# Fitting a helical minibinder to a partly oily, partly polar site

Covering hydrophobic side chains is harder when polar groups sit among them, because any amide that a binder shields from water needs a new hydrogen-bond partner. The nucleoid-associated protein HY723_00270, from a Chloroflexota bacterium, posed this problem. Its site mixed methionine, leucine and isoleucine with glutamine along helical stretches, then ran into a C-terminal loop.

Target sequence: MGMNRDMMARLQQMQERALKAQADLAEQVVEGTAGGGAVAIAITGGLAVKWLKIDAEVVDPGDVEMLEDLVTAALNEALQKVQELQTQQIAGLAGQFGLNLPR

Starting binder, 93 residues: SNALPTGAFFLRFLEFVVEQIEEMDADELEENKDIAEIMFLAFLREAERLEEEAEEEEDEEERRRIRRIRREMKRLMRRFRRIVRRKRRRRRR

Co-folded model of the target and the binder:
Amino acid sequence: MGMNRDMMARLQQMQERALKAQADLAEQVVEGTAGGGAVAIAITGGLAVKWLKIDAEVVDPGDVEMLEDLVTAALNEALQKVQELQTQQIAGLAGQFGLNLPR
Amino acid sequence: SNALPTGAFFLRFLEFVVEQIEEMDADELEENKDIAEIMFLAFLREAERLEEEAEEEEDEEERRRIRRIRREMKRLMRRFRRIVRRKRRRRRR
């Protein structure tokens, strides 16, 4: 059973809306922090790093491991926020397509 | 390179759909199974188009990446169909 013209148009519209949602996600930015804000990293919903900022007060050549831990923690927080953002965007899109989410 | 590839976003979307379908009771599933099937077909078809485009552009790395994504989408579709079959058996009572 082949797809008719109306079904083909609906599939194309879903594809176009999904591409738009991905593009919108790539423009959204979240921040992760650690050390009371001494390390902050900003990444996009598309996982592009925008910037990393490190307070000079936490830079100690005698304890590089601490700095590595702070950067790792800040990055992990940012990545968790991206996952939440992606889930929100995808859930909204699924609803637009007519998926009735469980109660 | 700094953004999620289109195929990966579609795969994440379909993973979300399967997660929601698993939480549905039989009546909710009947309301949603047809539109979910259409979503799978739409994104699999788009992934196929992307693989063909990568082949025409002789971008072997992209073609292989998209092929892997298509494989995962097909695995998810099989899982979706198993969930539908299982929950419809429960509904027959």

Each design was made from the best one so far, the template, and compared with it. All structures and effects on binding came from computation, and none was measured in an experiment.

## The second helix and the target's tail

The first design put threonine in place of Asn32 and isoleucine in place of Met39, both on the binder's second helix. Asn32 had rested against the target's Leu99 and Asn100, hydrogen bonding to the latter's backbone, while Met39 had touched target Phe97. Computed binding went down sharply. Ile39 reached the target's Met14, Phe97 and Leu99, but Thr32 only grazed Leu99, and other binder contacts with the tail disappeared. A looser hold on that loop may explain the drop, though neither change was tested alone.

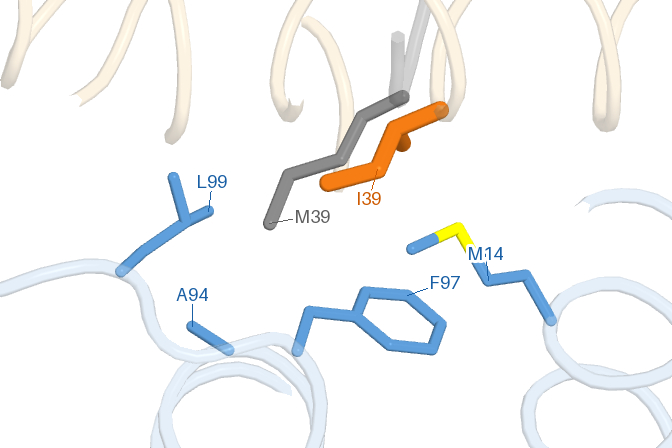
Isoleucine (orange) in place of binder Met39 (gray), with the target's Met14, Ala94, Phe97 and Leu99 in blue. Only one of the repeated predictions is pictured each time, with dashes for its possible hydrogen bonds; only those that persist from model to model count as bonds in the text.

Next came tryptophan in place of Glu28, a second-helix residue that had brushed the target's Pro102 and Arg103. The design scored far below the template. It could not be placed reliably on the target, and the slight original contacts did not explain so large a loss.

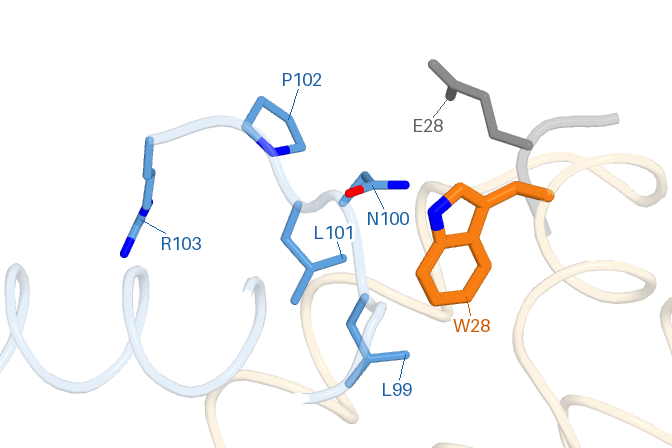
Tryptophan in place of binder Glu28, with target residues Leu99 through Arg103.

## The face of the first helix

Leucine in place of Phe9 was paired with alanine in place of Glu31. On the binder's first helix, Phe9 had spanned the target's Ala18, Ala21, Gln22, Leu25, Ile90 and Leu93, while Glu31, on the second, had only skimmed target Asn100. The pair was predicted to weaken binding greatly, and no dependable arrangement emerged. Losing the broad ring seemed the likelier cause, but the changes were not separated.

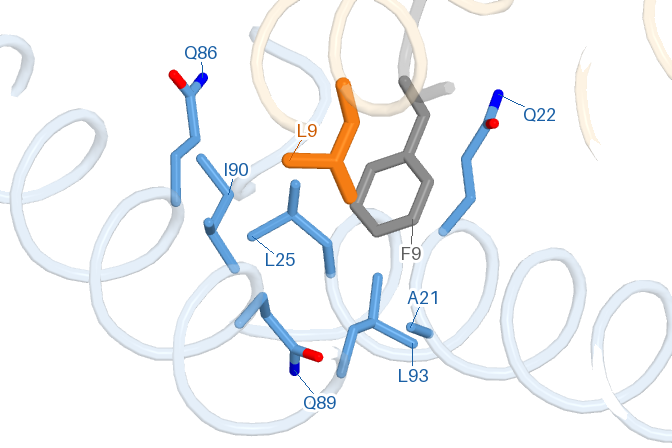
Leucine in place of binder Phe9, with the target's Gln22, Leu25, Ile90 and Leu93.

Two turns along the first helix, a design tried valine in place of Phe16, whose ring had lain against the target's Ile90, Ala91 and Leu101. Computed binding fell steeply, leaving the binder's position uncertain. Valine was probably too short to bridge the target's helix and tail.

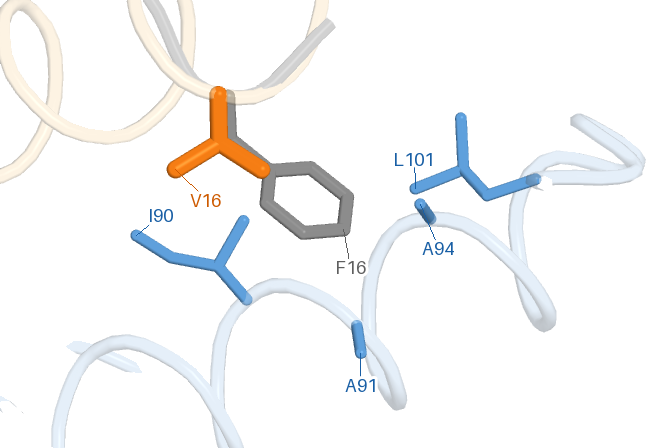
Valine in place of binder Phe16, with the target's Ile90, Ala91, Ala94 and Leu101.

Another design combined valine in place of Leu4 with leucine in place of Phe9. The backbone of Leu4 had hydrogen bonded to the target's Gln22 and Gly46, and Phe9 had bridged the stretches around target Gln22 and Ile90. This scored far below the template and gave no trustworthy complex. Leucine at binder position 9 had now fared badly with two different partners, which pointed toward the missing ring without proving it responsible.

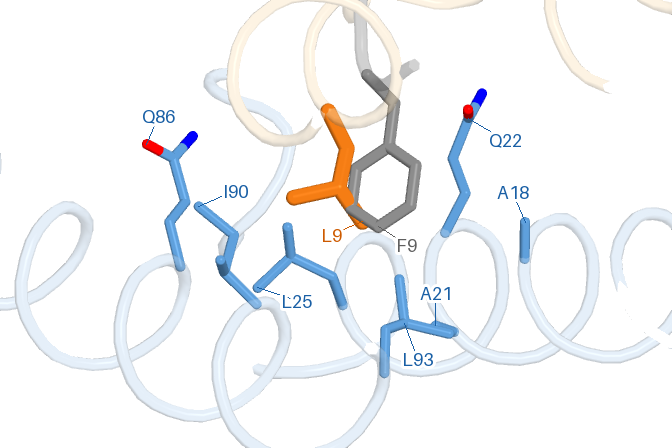
Leucine in place of binder Phe9, with the target's Ala18, Gln22, Leu25 and Ile90.

Histidine in place of Phe13 came together with leucine in place of Phe16. Phe13 had nestled among the target's Ile90, Leu93, Ala94 and Phe97, and Phe16 had covered the adjoining patch out to target Leu101. The changes were predicted to diminish binding severely, and the new contacts could not be established. A more polar ring and a smaller neighbour plausibly made a poor cover for this oily surface.

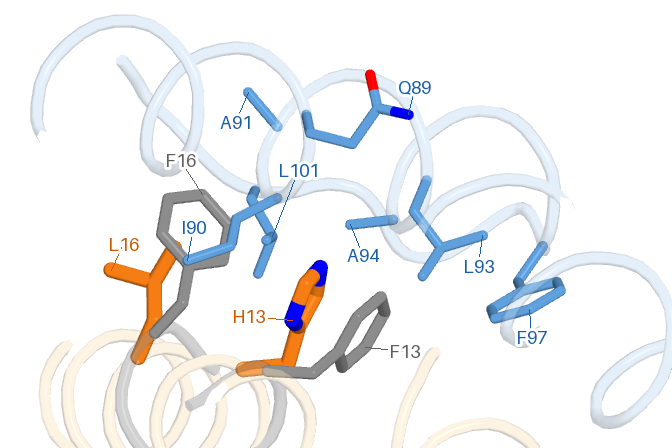
Histidine in place of binder Phe13 and leucine in place of binder Phe16, with the target's Ile90, Leu93, Phe97 and Leu101.

## Around the target's Phe97 and Gln22

On the second helix, asparagine in place of Ile35 altered a side chain that had touched the target's Met14, Phe97, Gly98 and Leu99. Computed binding went down. Asn35 hydrogen bonded to the target's Arg10 and the backbone of its Phe97. Contacts shifted elsewhere too, with some gained along the second helix and the backbone bonds of binder Leu4 lost. The new hydrogen bonds apparently did not repay the loss of hydrophobic packing.

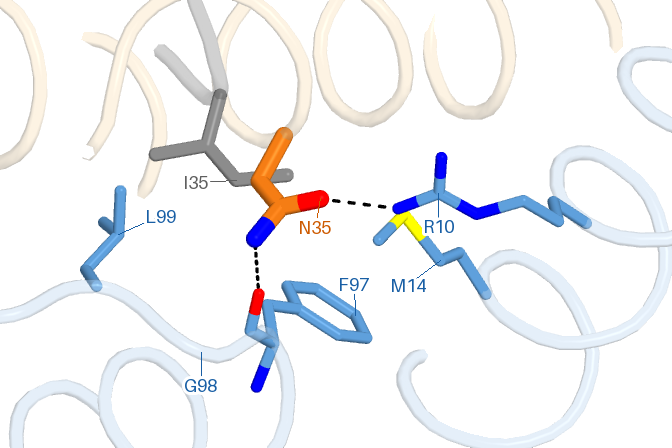
Asparagine in place of binder Ile35, with the target's Arg10, Met14, Phe97 and Leu99.

Near the start of the first helix, a design used tyrosine in place of Thr6, which had touched target Leu19 and hydrogen bonded to target Gln22. It scored far below the template. Tyr6 made only glancing contact with that glutamine, and the binder lost contacts with the target's Gly46, Gly98 and Pro102. The bulky ring may have disturbed how the whole binder sat.

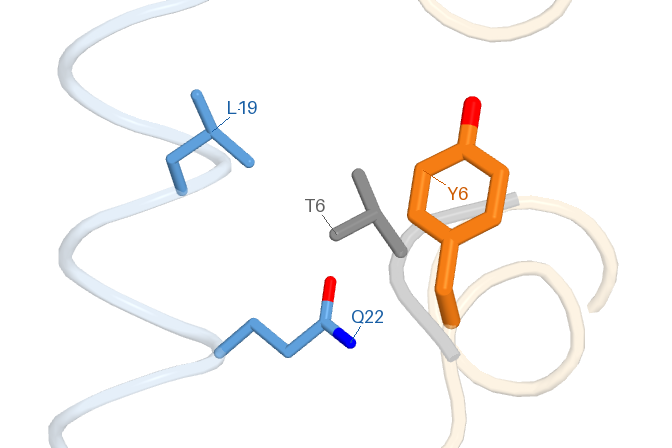
Tyrosine in place of binder Thr6, with the target's Leu19 and Gln22.

Alanine in place of Thr6 was then combined with tyrosine in place of Phe9. Both old residues had met the target's Gln22, with the threonine also touching its Leu19 and the ring reaching across to its Ile90 and Leu93. The pair was predicted to strengthen binding, and this design became the template. Tyr9 kept contact with the target's Ala18, Gln22 and Ile90 and added a hydrogen bond to its Gln89. Ala6 made only light contact, and binder Leu4 lost its bond to target Gly46. Keeping the ring while adding a polar partner was a plausible source of the gain, although alanine's preference for helices could also have helped.

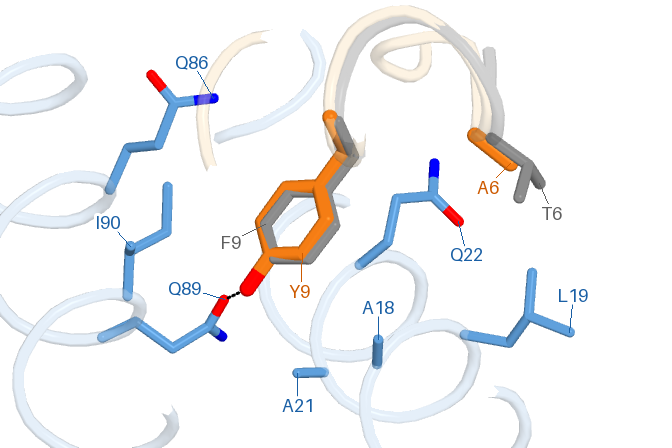
Tyrosine in place of binder Phe9 and alanine in place of binder Thr6, with the target's Leu19, Gln22, Gln89 and Ile90.

On this template, methionine in place of Ala6 lengthened a side chain that had just grazed the target's Leu19 and Gln22. The change was predicted to diminish binding. Met6 settled against both residues, but binder Tyr9 lost touch with target Ala18. As with tyrosine at position 6, added bulk seemed to cost contacts elsewhere.

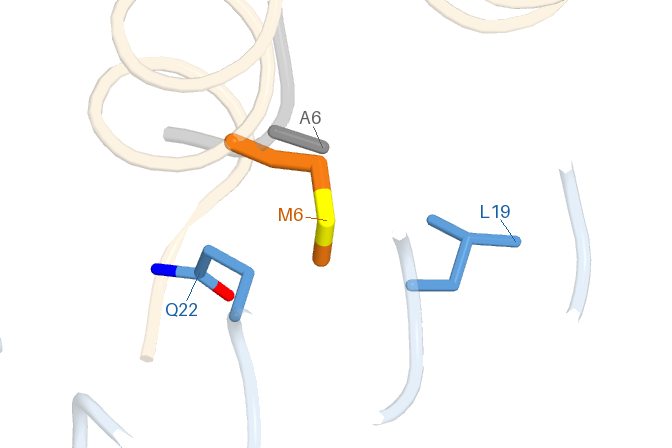
Methionine in place of binder Ala6, with the target's Leu19 and Gln22.

One turn earlier came serine in place of Ala3, which had sat at the fringe of the target's Gln22, Ala26 and Gly46. Computed binding stayed about level, and the template was kept. Ser3 only brushed target Gly46, suggesting that its hydroxyl had little to do there.

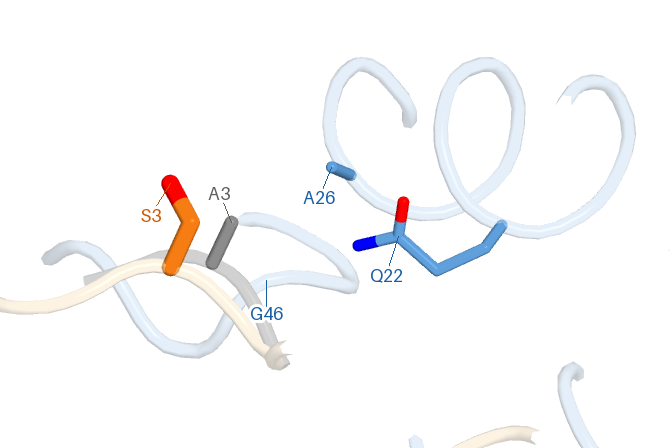
Serine in place of binder Ala3, with the target's Gln22, Ala26 and Gly46.

## Across both binder helices

One design carried lysine in place of Phe13 and arginine in place of Glu28. Phe13 had contacted the target's Ile90, Leu93, Ala94 and Phe97, whereas Glu28 had scarcely reached target Pro102. Computed binding dropped sharply, with no reliable placement of the binder. Burying a charge in a hydrophobic patch is usually costly, but position 28 had already proved sensitive, so either change could have contributed.

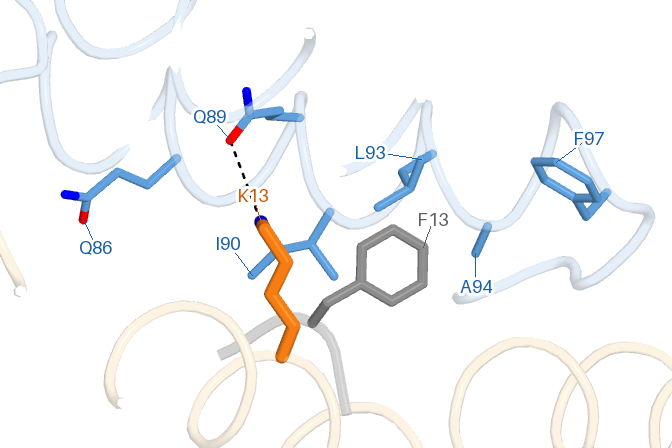
Lysine in place of binder Phe13, with the target's Ile90, Leu93, Ala94 and Phe97.

Farther along the second helix, a design put tyrosine in place of Arg45, which had leaned on target Met8. It scored about the same as the template and was not carried forward. Tyr45 lay against the target's Met3 and Leu11 instead, apparently an even trade.

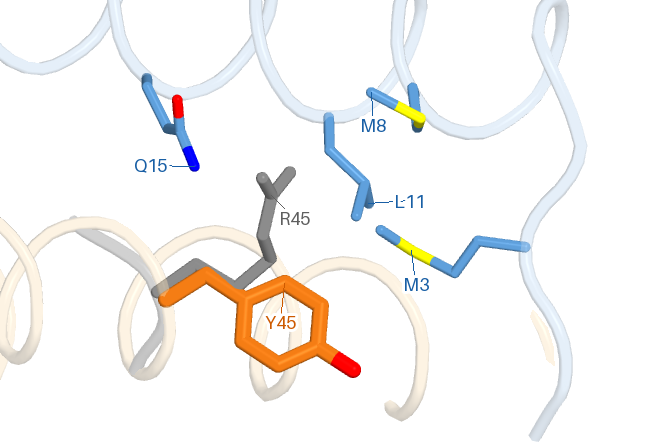
Tyrosine in place of binder Arg45, with the target's Met3, Met8 and Leu11.

Leucine in place of Phe16 was then tried alone, where the ring had touched the target's Ile90, Ala91 and Leu101. This was predicted to weaken binding substantially. Of those partners, Leu16 kept only Ile90. Binder Asn32 also lost its hold on target Asn100, and binder Tyr9 exchanged the target's Ala18 for its Gln86. Together with the valine result, this suggested that position 16 needed the ring's reach as well as its hydrophobicity.

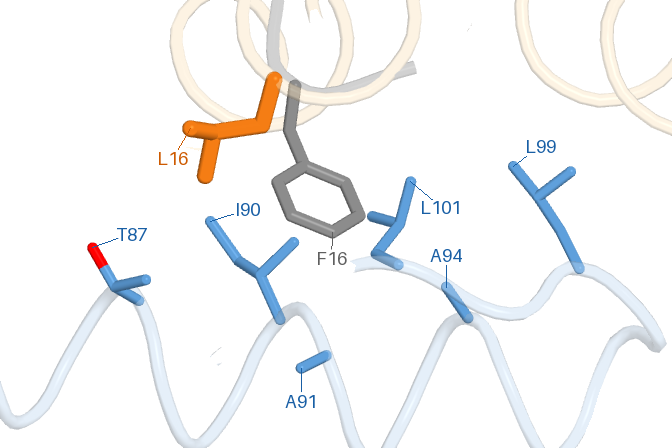
Leucine in place of binder Phe16, with the target's Ile90, Ala91, Ala94 and Leu101.

## Beside the target's N-terminal helix

Lysine in place of Glu46 reversed the charge of a second-helix residue that had rested on target Gln15. Computed binding went up, and the lysine joined the template. Lys46 still lay against the same glutamine, while binder Leu41 gained contact with target Leu11. A small adjustment of the helix may have helped, but the contacts gave no clear reason for preferring a positive charge.

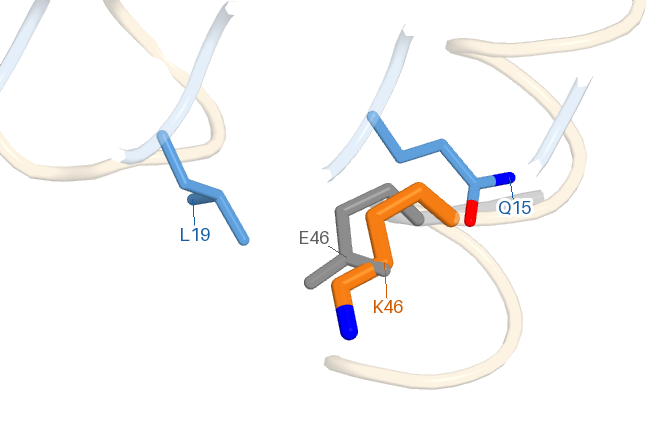
Lysine in place of binder Glu46, with the target's Gln15 and Leu19.

The next design had methionine in place of Pro5, a first-helix residue that in this template only skimmed target Gln22. The change was predicted to boost binding and was carried forward. Met5 touched that glutamine just as lightly, so direct contacts did not explain the gain. Proline restricts the backbone and lacks an amide hydrogen, and its removal may have let the start of the helix settle differently.

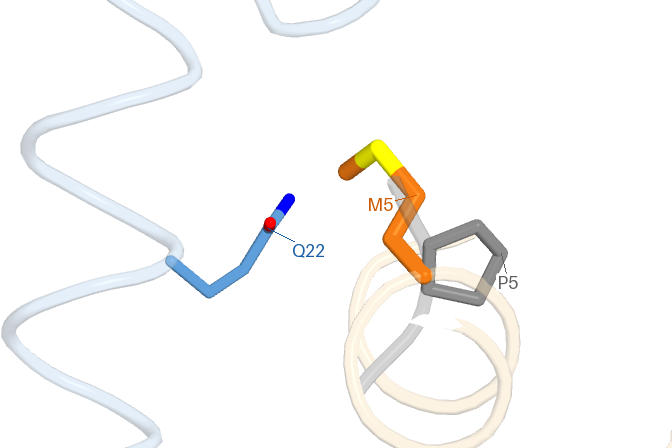
Methionine in place of binder Pro5, with the target's Gln22.

Methionine in place of Leu41 changed a second-helix residue that had lain against target Leu11. Computed binding was essentially unchanged, so leucine stayed. Met41 kept that contact and added target Met3. As at binder position 45, reaching this loop residue seemed to bring no net benefit.

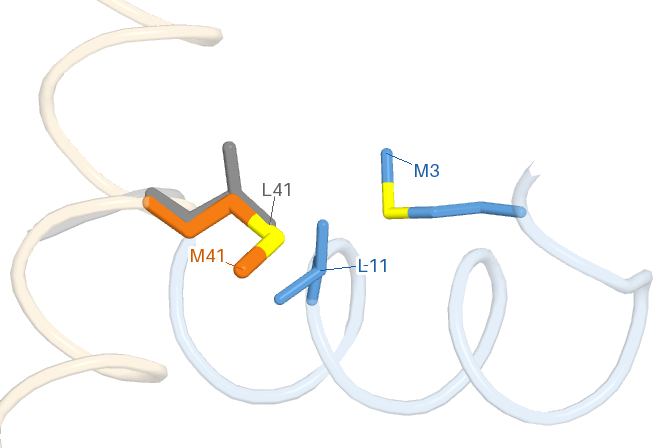
Methionine in place of binder Leu41, with the target's Met3 and Leu11.

Back on the first helix came histidine in place of Tyr9. In the template, the tyrosine touched the target's Ala18, Ala21, Gln22 and Ile90 and hydrogen bonded to its Gln89. The design scored far below the template. His9 formed hydrogen bonds to target Gln22 and the backbone of target Ala18, but the Gln89 bond was gone, and binder Met39 lost contact with target Ala94. The smaller, more polar ring probably filled the space less well.

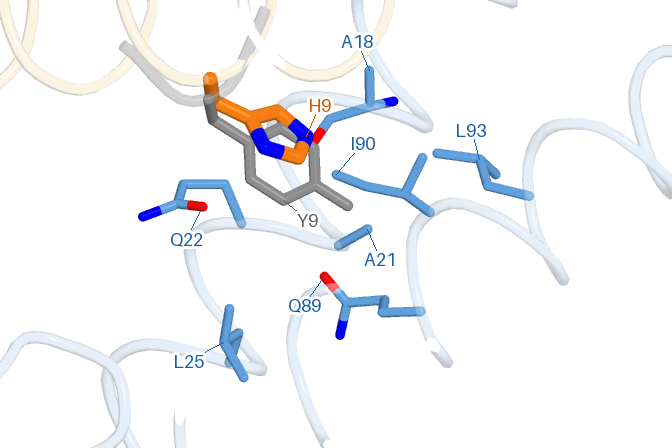
Histidine in place of binder Tyr9, with the target's Ala18, Gln22, Gln89 and Ile90.

Methionine in place of Tyr9 put a flexible chain where the ring had stretched from the target's Ala18 and Gln22 to its Gln89 and Ile90. It was predicted to weaken binding greatly, and the geometry of the complex was left in doubt. Like the leucine designs, this suggested a need for a large, flat side chain here.

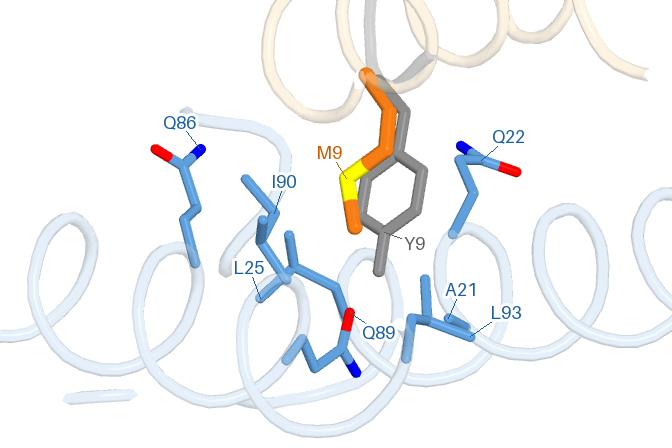
Methionine in place of binder Tyr9, with the target's Gln22, Leu25, Gln89 and Ile90.

## The whole interface

The best design carried methionine in place of Pro5, alanine in place of Thr6, tyrosine in place of Phe9 and lysine in place of Glu46. It scored far above the starting binder, and its interface was predicted with confidence.

Final sequence: SNALMAGAYFLRFLEFVVEQIEEMDADELEENKDIAEIMFLAFLRKAERLEEEAEEEEDEEERRRIRRIRREMKRLMRRFRRIVRRKRRRRRR

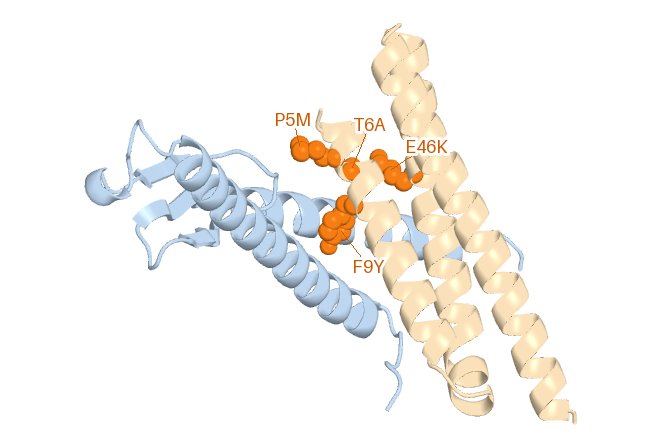
The final complex, with the target in pale blue, the binder in pale orange and the side chains that differ from the start as orange spheres.

Above all, the predictions favored a row of large aromatic rings on the binder's first helix. Tyr9 bridged the target's helical stretches and bonded to its Gln89, Phe13 covered the patch around target Leu93 and Phe97, and Phe16 reached from target Ile90 to Leu101. Single changes supported the importance of positions 9 and 16, whereas position 13 was only changed in pairs.

On the binder's second helix, the predictions favored hydrophobic Ile35 against the target's tail and lysine over glutamate at position 46. They also favored keeping the pair of Asn32, with its hydrogen bond to the tail's backbone, and Met39. Near the binder's N-terminus, they preferred a small residue at position 6 and methionine over proline at position 5. Binder positions 3, 41 and 45 each tolerated the one alternative tried.

The changes to avoid, by these predictions, were shrinking or removing the aromatic rings, adding bulk at position 6, putting tryptophan at position 28 and making position 35 polar. New hydrogen bonds did not rescue designs that gave up a large ring or a well-packed hydrophobic side chain.